Nanobody design against a DinB family protein from Bacteroidota

The nanobody covered a mostly helical surface of its target, a DinB family protein from Bacteroidota. Aromatic side chains and a cluster of histidines lay there alongside acidic and basic residues, including a lysine and an arginine in a loop. All structures and outcomes described here were computed, and none came from an experiment.

Target sequence: MKNYLDALETQRTLLLEKTEHLNTPQYNVIPPGYNNNIIWNMGHTLVVSESYLYRNTPFARPAHPFDTAVFKRGTRPDQALNDFGISLVRKSLHDTVPVFQKMLEESGHEINRLITEEDLRFVLFHESIHYRTISALMQYSQ

Starting nanobody: QVQLVESGGGLVQAEGSLRLSCLVSGDVFDIDDMGWYRQAPGKQREFVARISDEDLIQYADSVRGRFTISKDNSKKTLYLQMGSLQPEDTAVYYCRLLADYVYWGQGTQVTVSS

In silico complex, binder last:
């Protein structure tokens, strides 16, 4: 169980490093043949990961200083995010695993009673799919 | 109130086929995925298949290539087409909906005779 959380944190670090050098237009462009952009895919991984991690817990999901509803399944980017909005999404992505681990430690709850190994593996799989989409989108922007 | 009702179980000979259905009733919010689990007598419940709200599909290795999960959002129904059934597939099959809460059906018995 802890190894899957560590893997998720590693994947987040890789995603944040991969996208660190992009400018604001690159995050926001929706290429021909696509329905979304890099920043939407990043926000979407945040929303889905928190849904799986928190659903069966007594914890409140973290509050974010941006509207997470715009990243849910079935949505599309309708407004570009500025530099500040992008930095807020990136910080929330960075903080996902440490914040959840702190809640486990402070509460004394055991993760294996809150989420199954199969559900954590699915979170990693979902993240890997969107990571590949982000990679493809980045090639368009080169 | 949300209810999940499985149907389509029964007795079938080895190498046979069955199609399970799971009807979702009630108002459900924030759906992540729907899936099938099974429990044989004396064993722990095990994962069979899931389909996410993005249509991403995952199968347990033991059923890959033999079972097909699908959904019909207009009918609020999840399906499991089970082919090439073997006695080891004998179990109670449960529908799970992962949404605002975790919802489980009551299960449907599948018995595969040799």
């Amino acid at each position: 169980m802890k190894n899957y959380l560590d893997a998720l944190e590693t994947q987040r670090t890789l995603l944040l490093e991969k996208t660190e050098h992009l400018n604001t237009p690159q995050y926001n462009v929706i290429p021909p043949g696509y329905n979304n952009n890099i920043i939407w895919n990043m926000g979407h991984t945040l929303v889905v990961s928190e849904s799986y991690l928190y659903r069966n817990t007594p914890f409140a999901r973290p509050a974010h200083p941006f509207d997470t509803a715009v990243f849910k399944r079935g949505t599309r980017p309708d407004q570009a995010l500025n530099d500040f909005g992008i930095s807020l999404v990136r910080k929330s992505l960075h903080d996902t695993v440490p914040v959840f681990q702190k809640m486990l430690e402070e509460s004394g709850h055991e993760i294996n009673r809150l989420i199954t190994e199969e559900d954590l593996r699915f979170v990693l799989f979902h993240e890997s799919i969107h990571y590949r989409t982000i990679s493809a989108l980045m090639q368009y922007s080169q | 109130q949300v209810q999940l009702v499985e149907s389509g179980g029964g007795l079938v000979q080895a190498e046979g086929s069955l199609r399970l259905s799971c009807l979702v009733s009630g108002d459900v919010f924030d759906i992540d995925d729907m899936g099938w689990y099974r429990q044989a007598p004396g064993k722990q419940r095990e994962f069979v298949a899931r389909i996410s709200d993005e249509d991403l599909i995952q199968y347990a290795d033991s059923v890959r290539g033999r079972f097909t999960i699908s959904k019909d959002n207009s009918k609020k129904t999840l399906y499991l087409q089970m082919g090439s059934l073997q006695p080891e597939d004998t179990a109670v099959y449960y529908c799970r909906l992962l949404a605002d809460y975790v919802y489980w059906g009551q299960g449907t018995q599948v018995t595969v005779s040799s």

Residues were numbered sequentially along each chain, not by an antibody scheme. At each step, a script made substitutions in the nanobody, working from the best design so far.

Step 1. D32E and A99V changed CDR1 and CDR3. Asp32 had hydrogen-bonded to target Ser51, rested against Tyr52 and formed a salt bridge with Arg55, while the binder's Ala99 backbone had hydrogen-bonded to that same arginine. Judged against the starting design, the variant's predicted hold was far looser, and it was dropped. It could not be placed reliably on the target. Glutamate kept the charge, so its extra length or the branching of valine may have disturbed the fit.

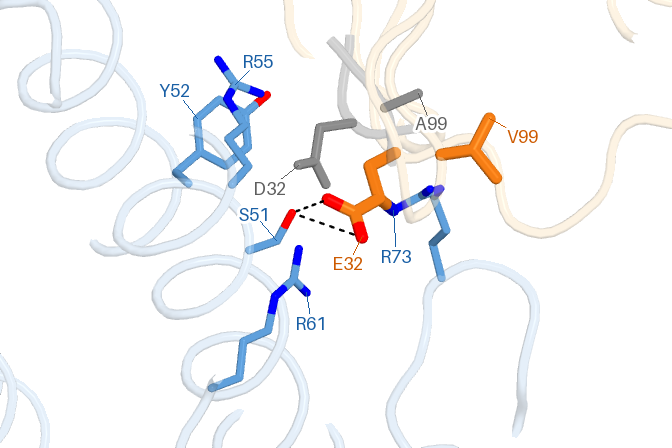
D32E and A99V near target Ser51, Tyr52 and Arg55, with old side chains gray, new ones orange and target residues blue. Each close-up shows one of several predicted models, with close polar atoms joined by dashes; the discussion ignores those that don't recur across predictions.

Step 2. S52I and V102S replaced a CDR2 serine lying against target Phe122 and a CDR3 valine lying against target Arg55. Predicted binding deteriorated sharply versus the starting design, which was retained. No dependable binding geometry emerged. Isoleucine may have been too bulky for the space beside the ring, although the loss of the valine could also have contributed.

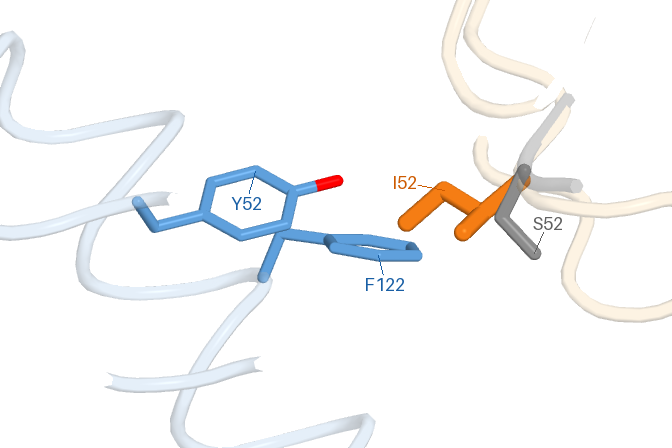
S52I overlaid on the earlier design's pose, with target Tyr52 and Phe122.

Step 3. D53E and R96K altered the binder's salt bridges from Asp53 to target Arg73 and from Arg96 to target Asp119. With this pair, the modelled complex weakened greatly, and neither substitution was kept. The new contacts were uncertain. Both charges were preserved, which suggested that reach or shape mattered at one or both positions.

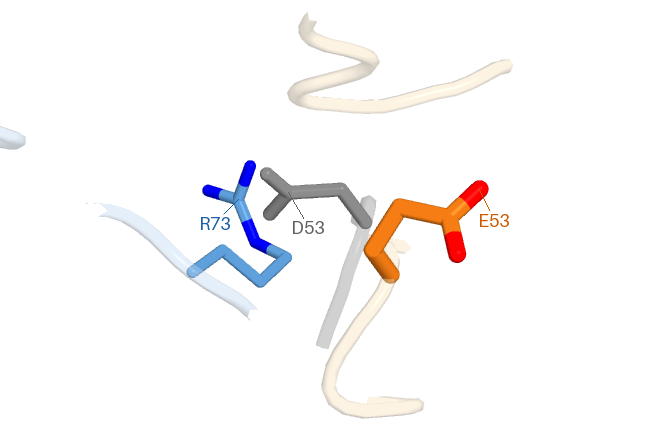
D53E beside target Arg73.

Step 4. F29T and M34L changed CDR1 residues that had made no consistent contact with the target. With these substitutions, the target was expected to be held more tightly, and the variant became the best design so far. Neither Thr29 nor Leu34 touched the target steadily, so direct contacts did not explain the gain. One or both may have influenced the shape of CDR1, which carried the binder's interface residues Asp30, Asp32 and Asp33.

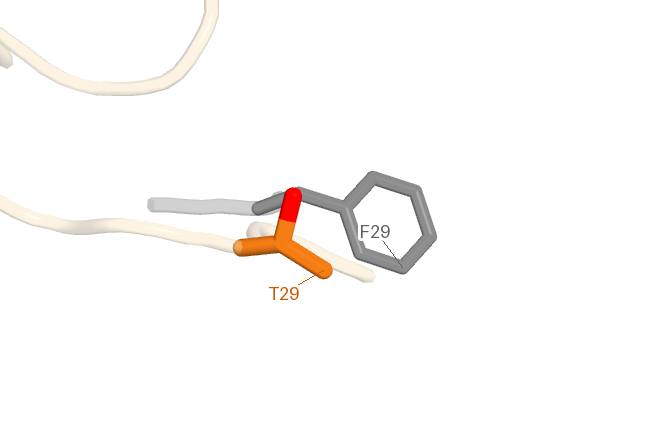
F29T, with no target residue near enough to be drawn.

Step 5. D53W and Q58T both fell in CDR2, where Asp53 had paired with target Arg73 and Gln58 had leaned on target Phe122. Compared with the best design so far, the variant's computed grip was much looser, and it was discarded. Its position on the target was unresolved. Tryptophan removed a charge and added a large ring. Together with step 3, this was consistent with a need for a short acid at binder position 53, though neither step isolated it.

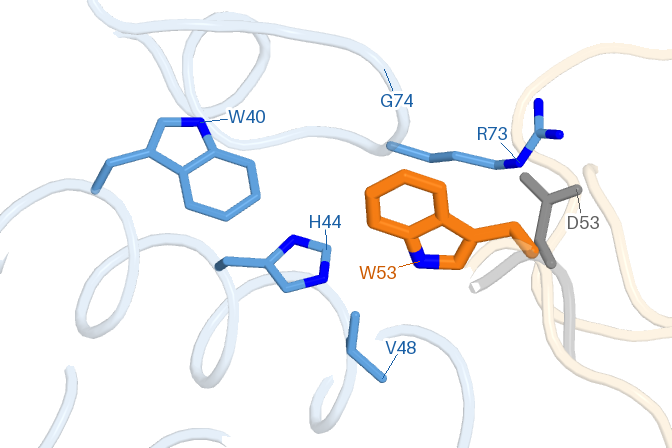
D53W among target Trp40, His44, Val48 and Arg73.

Step 6. D32Y and R96H replaced the aspartate that had bonded to target Ser51 and Arg55 and the arginine that had paired with target Asp119. Modelled binding fell far below that of the best design so far, and the pair was set aside. No trustworthy arrangement of the complex was found. Tyrosine is neutral and histidine mostly so, making the loss of salt bridges a plausible cause.

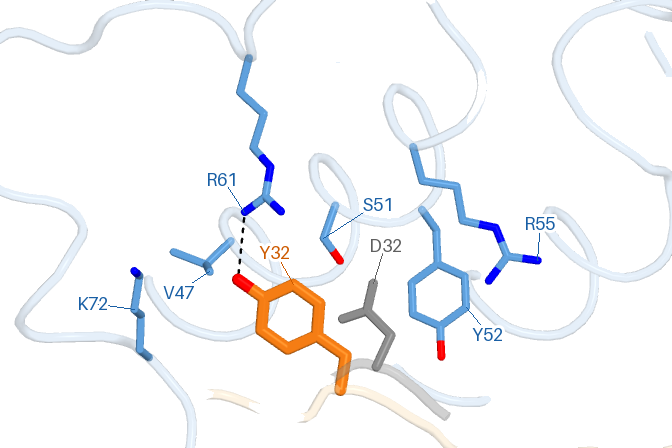
D32Y near target Ser51, Tyr52, Arg55 and Lys72.

Step 7. D30Y and S52G replaced a CDR1 aspartate salt-bridged to target Lys72 and the CDR2 serine touching target Phe122. Owing to these changes, the complex was predicted to weaken greatly, and they were not carried forward. The variant had no well-defined placement. The lost charge pair may have been responsible, or glycine may have loosened CDR2 while giving up the serine's contact.

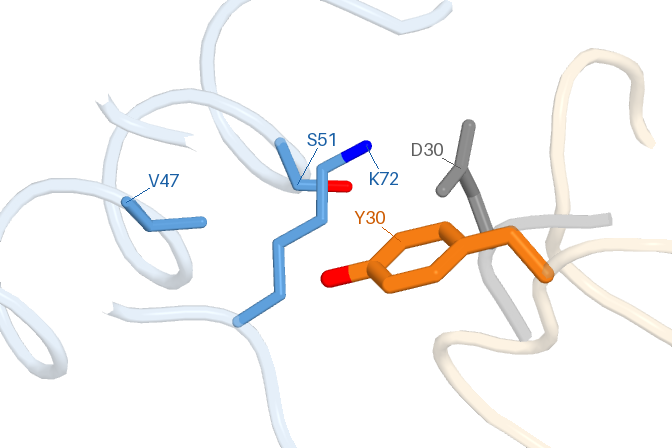
D30Y superimposed on the earlier design's pose, with target Val47, Ser51 and Lys72.

Step 8. L98I and A99S changed neighbours in CDR3. Leu98 had nestled against target Tyr52 and Arg55, and the binder's Ala99 had bonded to that arginine through its backbone. Had the pair been adopted, the target would have been held far more weakly, according to the prediction. New contacts could not be assigned. Isoleucine branches closer to the backbone than leucine and may have fitted poorly. Serine could in principle have kept the backbone bond, but an effect on the loop was also possible.

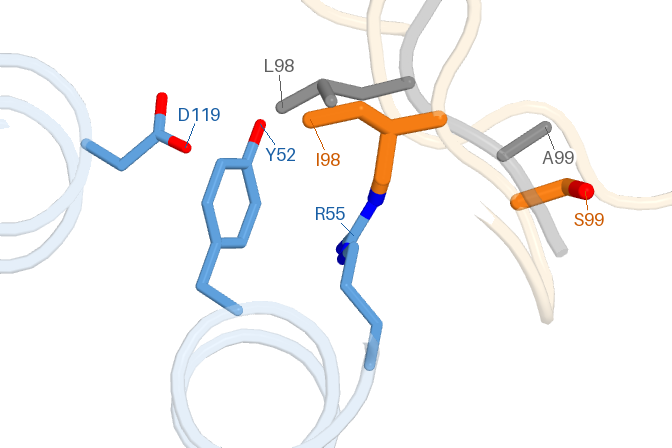
L98I and A99S with target Tyr52, Arg55 and Asp119.

Step 9. D33S and R50F removed charges from CDR1 and CDR2. Asp33 had hydrogen-bonded to target Tyr52 while sitting near the like-charged Asp119. Binder Arg50 had bonded to the backbone of target Glu118, paired with Asp119 and lain against Phe122. The variant's predicted hold was far looser than that of the best design so far, and it was dropped. No reliable complex emerged. Any relief of repulsion was probably outweighed by the loss of polar bonds, which a phenylalanine side chain could not supply.

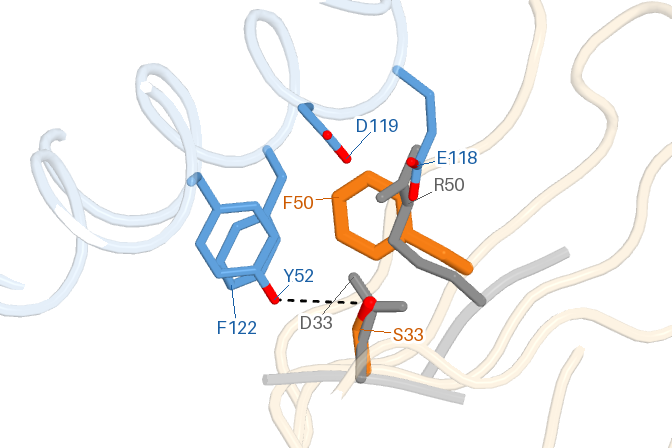
R50F and D33S with target Tyr52, Glu118, Asp119 and Phe122.

Step 10. D32Y was combined with E54S. Asp32 had engaged target Ser51, Tyr52 and Arg55, while Glu54 in CDR2 had hydrogen-bonded to target His44, His126 and His130 and touched Arg73. Computed binding deteriorated steeply, leaving the best design so far unchanged. The binding geometry remained uncertain. Serine was probably too short to span the histidines, but the tyrosine, also present in step 6, might have been enough to cause the loss.

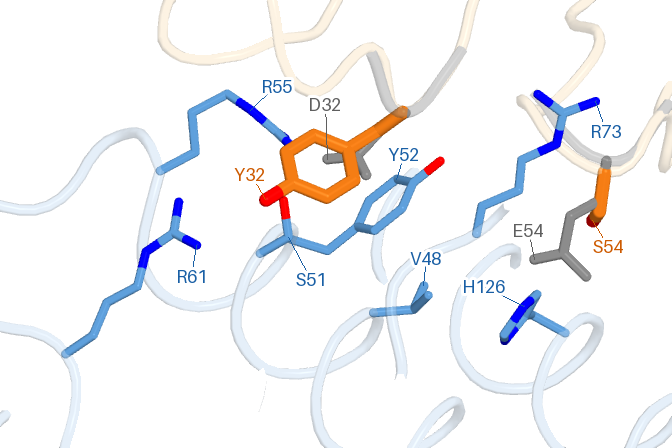
D32Y and E54S laid over the earlier design's pose, with target Ser51, Arg55, Arg73 and His126.

Step 11. D32W and E54L put hydrophobic side chains in place of the same acids, which had faced target Arg55 and the histidine cluster respectively. The modelled complex became much weaker, and the variant was rejected. It could not be positioned with confidence. Neither new side chain could reproduce a carboxylate's bonds, so polar groups on the target may have been left without partners.

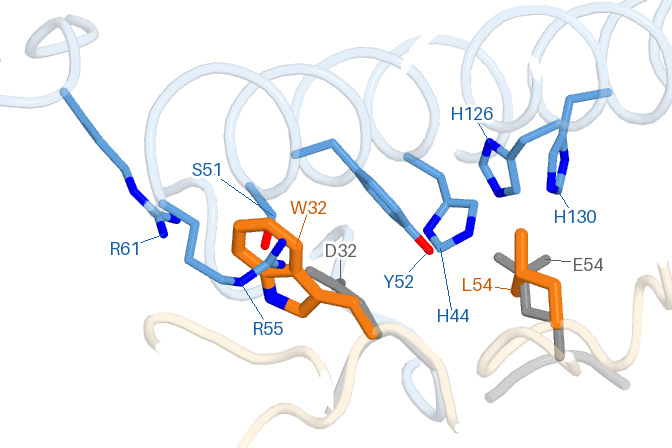
D32W and E54L on the earlier design's pose, with target His44, Tyr52, Arg55, His126 and His130.

Step 12. Q58L and Y101E replaced the CDR2 glutamine resting on target Phe122 and a CDR3 tyrosine that had only grazed target Arg55. With this pair, the target was expected to be held more weakly, so it was not adopted. Leu58 still lay against target Phe122, and Glu101 only brushed target Arg55, without forming a salt bridge. These largely unchanged contacts did not account for the decline.

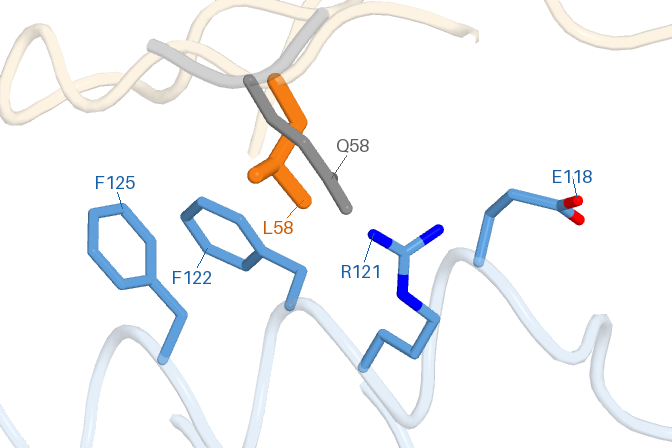
Q58L near target Glu118, Arg121, Phe122 and Phe125.

Step 13. R50Y and E54H placed rings in CDR2, where Arg50 had engaged target Glu118, Asp119 and Phe122, and Glu54 had bonded to the target's histidines. Judged against the best design so far, the predicted grip was much looser, and both changes were discarded. No clear binding arrangement was obtained. Tyrosine could not keep the salt bridge, and histidine was probably a poor substitute for a carboxylate among other histidines.

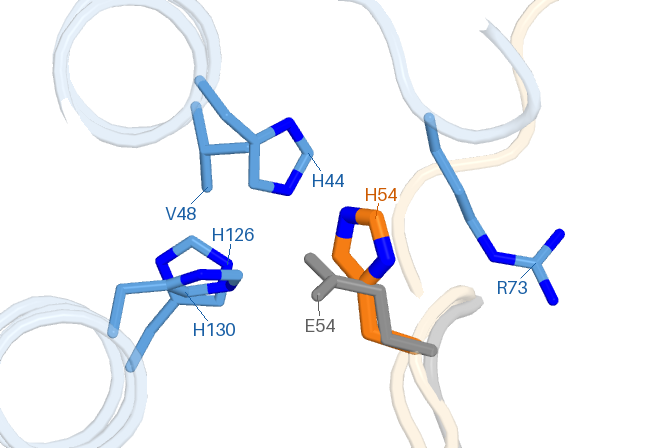
E54H overlaid on the earlier design's pose, with target His44, Arg73, His126 and His130.

Step 14. E54Q and L56A changed the glutamate at the target's histidine cluster and a CDR2 leucine that had covered target Phe122, His126 and Ile129. Predicted binding worsened greatly versus the best design so far, which stayed in place. The variant's contacts were unresolved. Glutamine kept the size of glutamate without its charge, and alanine gave up most of leucine's hydrophobic surface. Either loss could have explained the result.

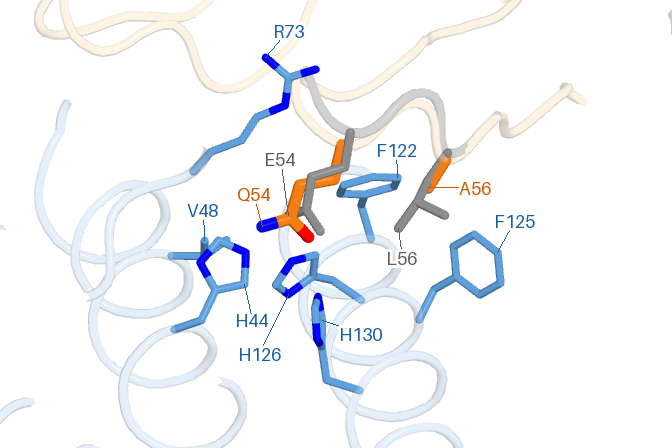
E54Q and L56A on the earlier design's pose, with target His44, Phe122, Phe125, His126 and His130.

Step 15. L56P and L98F replaced the CDR2 leucine beside target Phe122, His126 and Ile129 and the CDR3 leucine beside target Tyr52 and Arg55. Owing to this pair, the computed complex weakened severely, and the variant was not kept. No dependable placement was found. Proline may have distorted CDR2, and phenylalanine may have crowded a site that suited leucine.

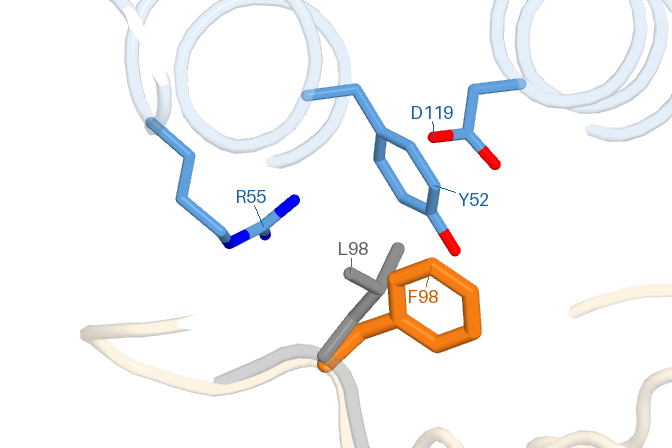
L98F superimposed on the earlier design's pose, with target Tyr52, Arg55 and Asp119.

Step 16. Y101F and V102E changed CDR3 residues that had only grazed target Arg55 in the best design so far. With both in place, the target was predicted to be held more tightly, and they were kept. Phe101 still just brushed the arginine, whereas Glu102 formed a hydrogen bond to target Asn56. Elsewhere, binder Asp30 gained close packing against target Lys72. The new bond was a plausible source of the gain, although the two substitutions were not tested separately.

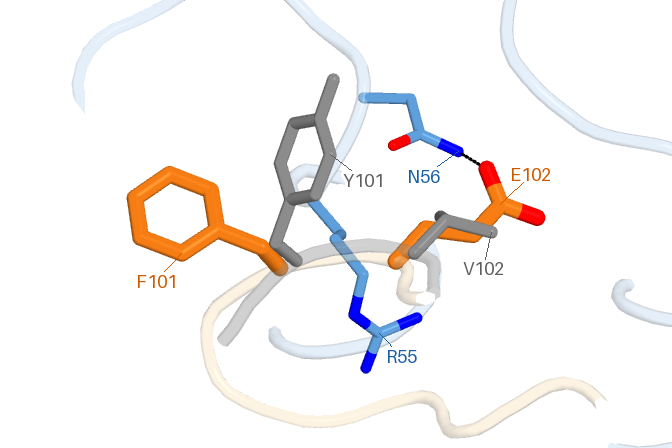
V102E and Y101F beside target Arg55 and Asn56.

The best design overall came from step 16 and carried F29T, M34L, Y101F and V102E. Its predicted binding was far better than that of the starting design, and its interface was modelled with moderate confidence.

Final nanobody: QVQLVESGGGLVQAEGSLRLSCLVSGDVTDIDDLGWYRQAPGKQREFVARISDEDLIQYADSVRGRFTISKDNSKKTLYLQMGSLQPEDTAVYYCRLLADFEYWGQGTQVTVSS

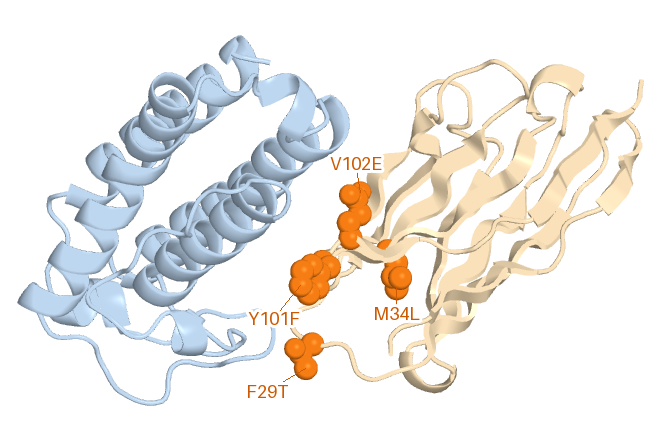
The whole final complex, with the target pale blue, the binder pale orange and side chains that differ from the start as orange spheres.

For this target, the predictions favored a binder with closely matched charged side chains. These were aspartates at positions 30, 32 and 53, facing target Lys72, Arg55 and Arg73 respectively, glutamate at 54 for the target's histidine cluster, and arginines at 50 and 96 for target Asp119. Binder Asp33 added a hydrogen bond to target Tyr52. The favored packing came from leucine at 56 over the target's Phe122 helix, leucine at 98 against target Tyr52 and Arg55, and a small serine at 52 and glutamine at 58 beside target Phe122. Alanine at 99 offered its backbone to target Arg55, and framework Phe47, never varied, lay against target Glu118.

The predictions argued against neutralizing these charges, introducing bulky rings at the central contacts, or assuming that similar residues were interchangeable. Because substitutions always came in pairs, each single-position preference remained an inference. The favored changes left the central contacts in place and lay around them: threonine at 29 with leucine at 34, and phenylalanine at 101 with a glutamate at 102 that reached target Asn56.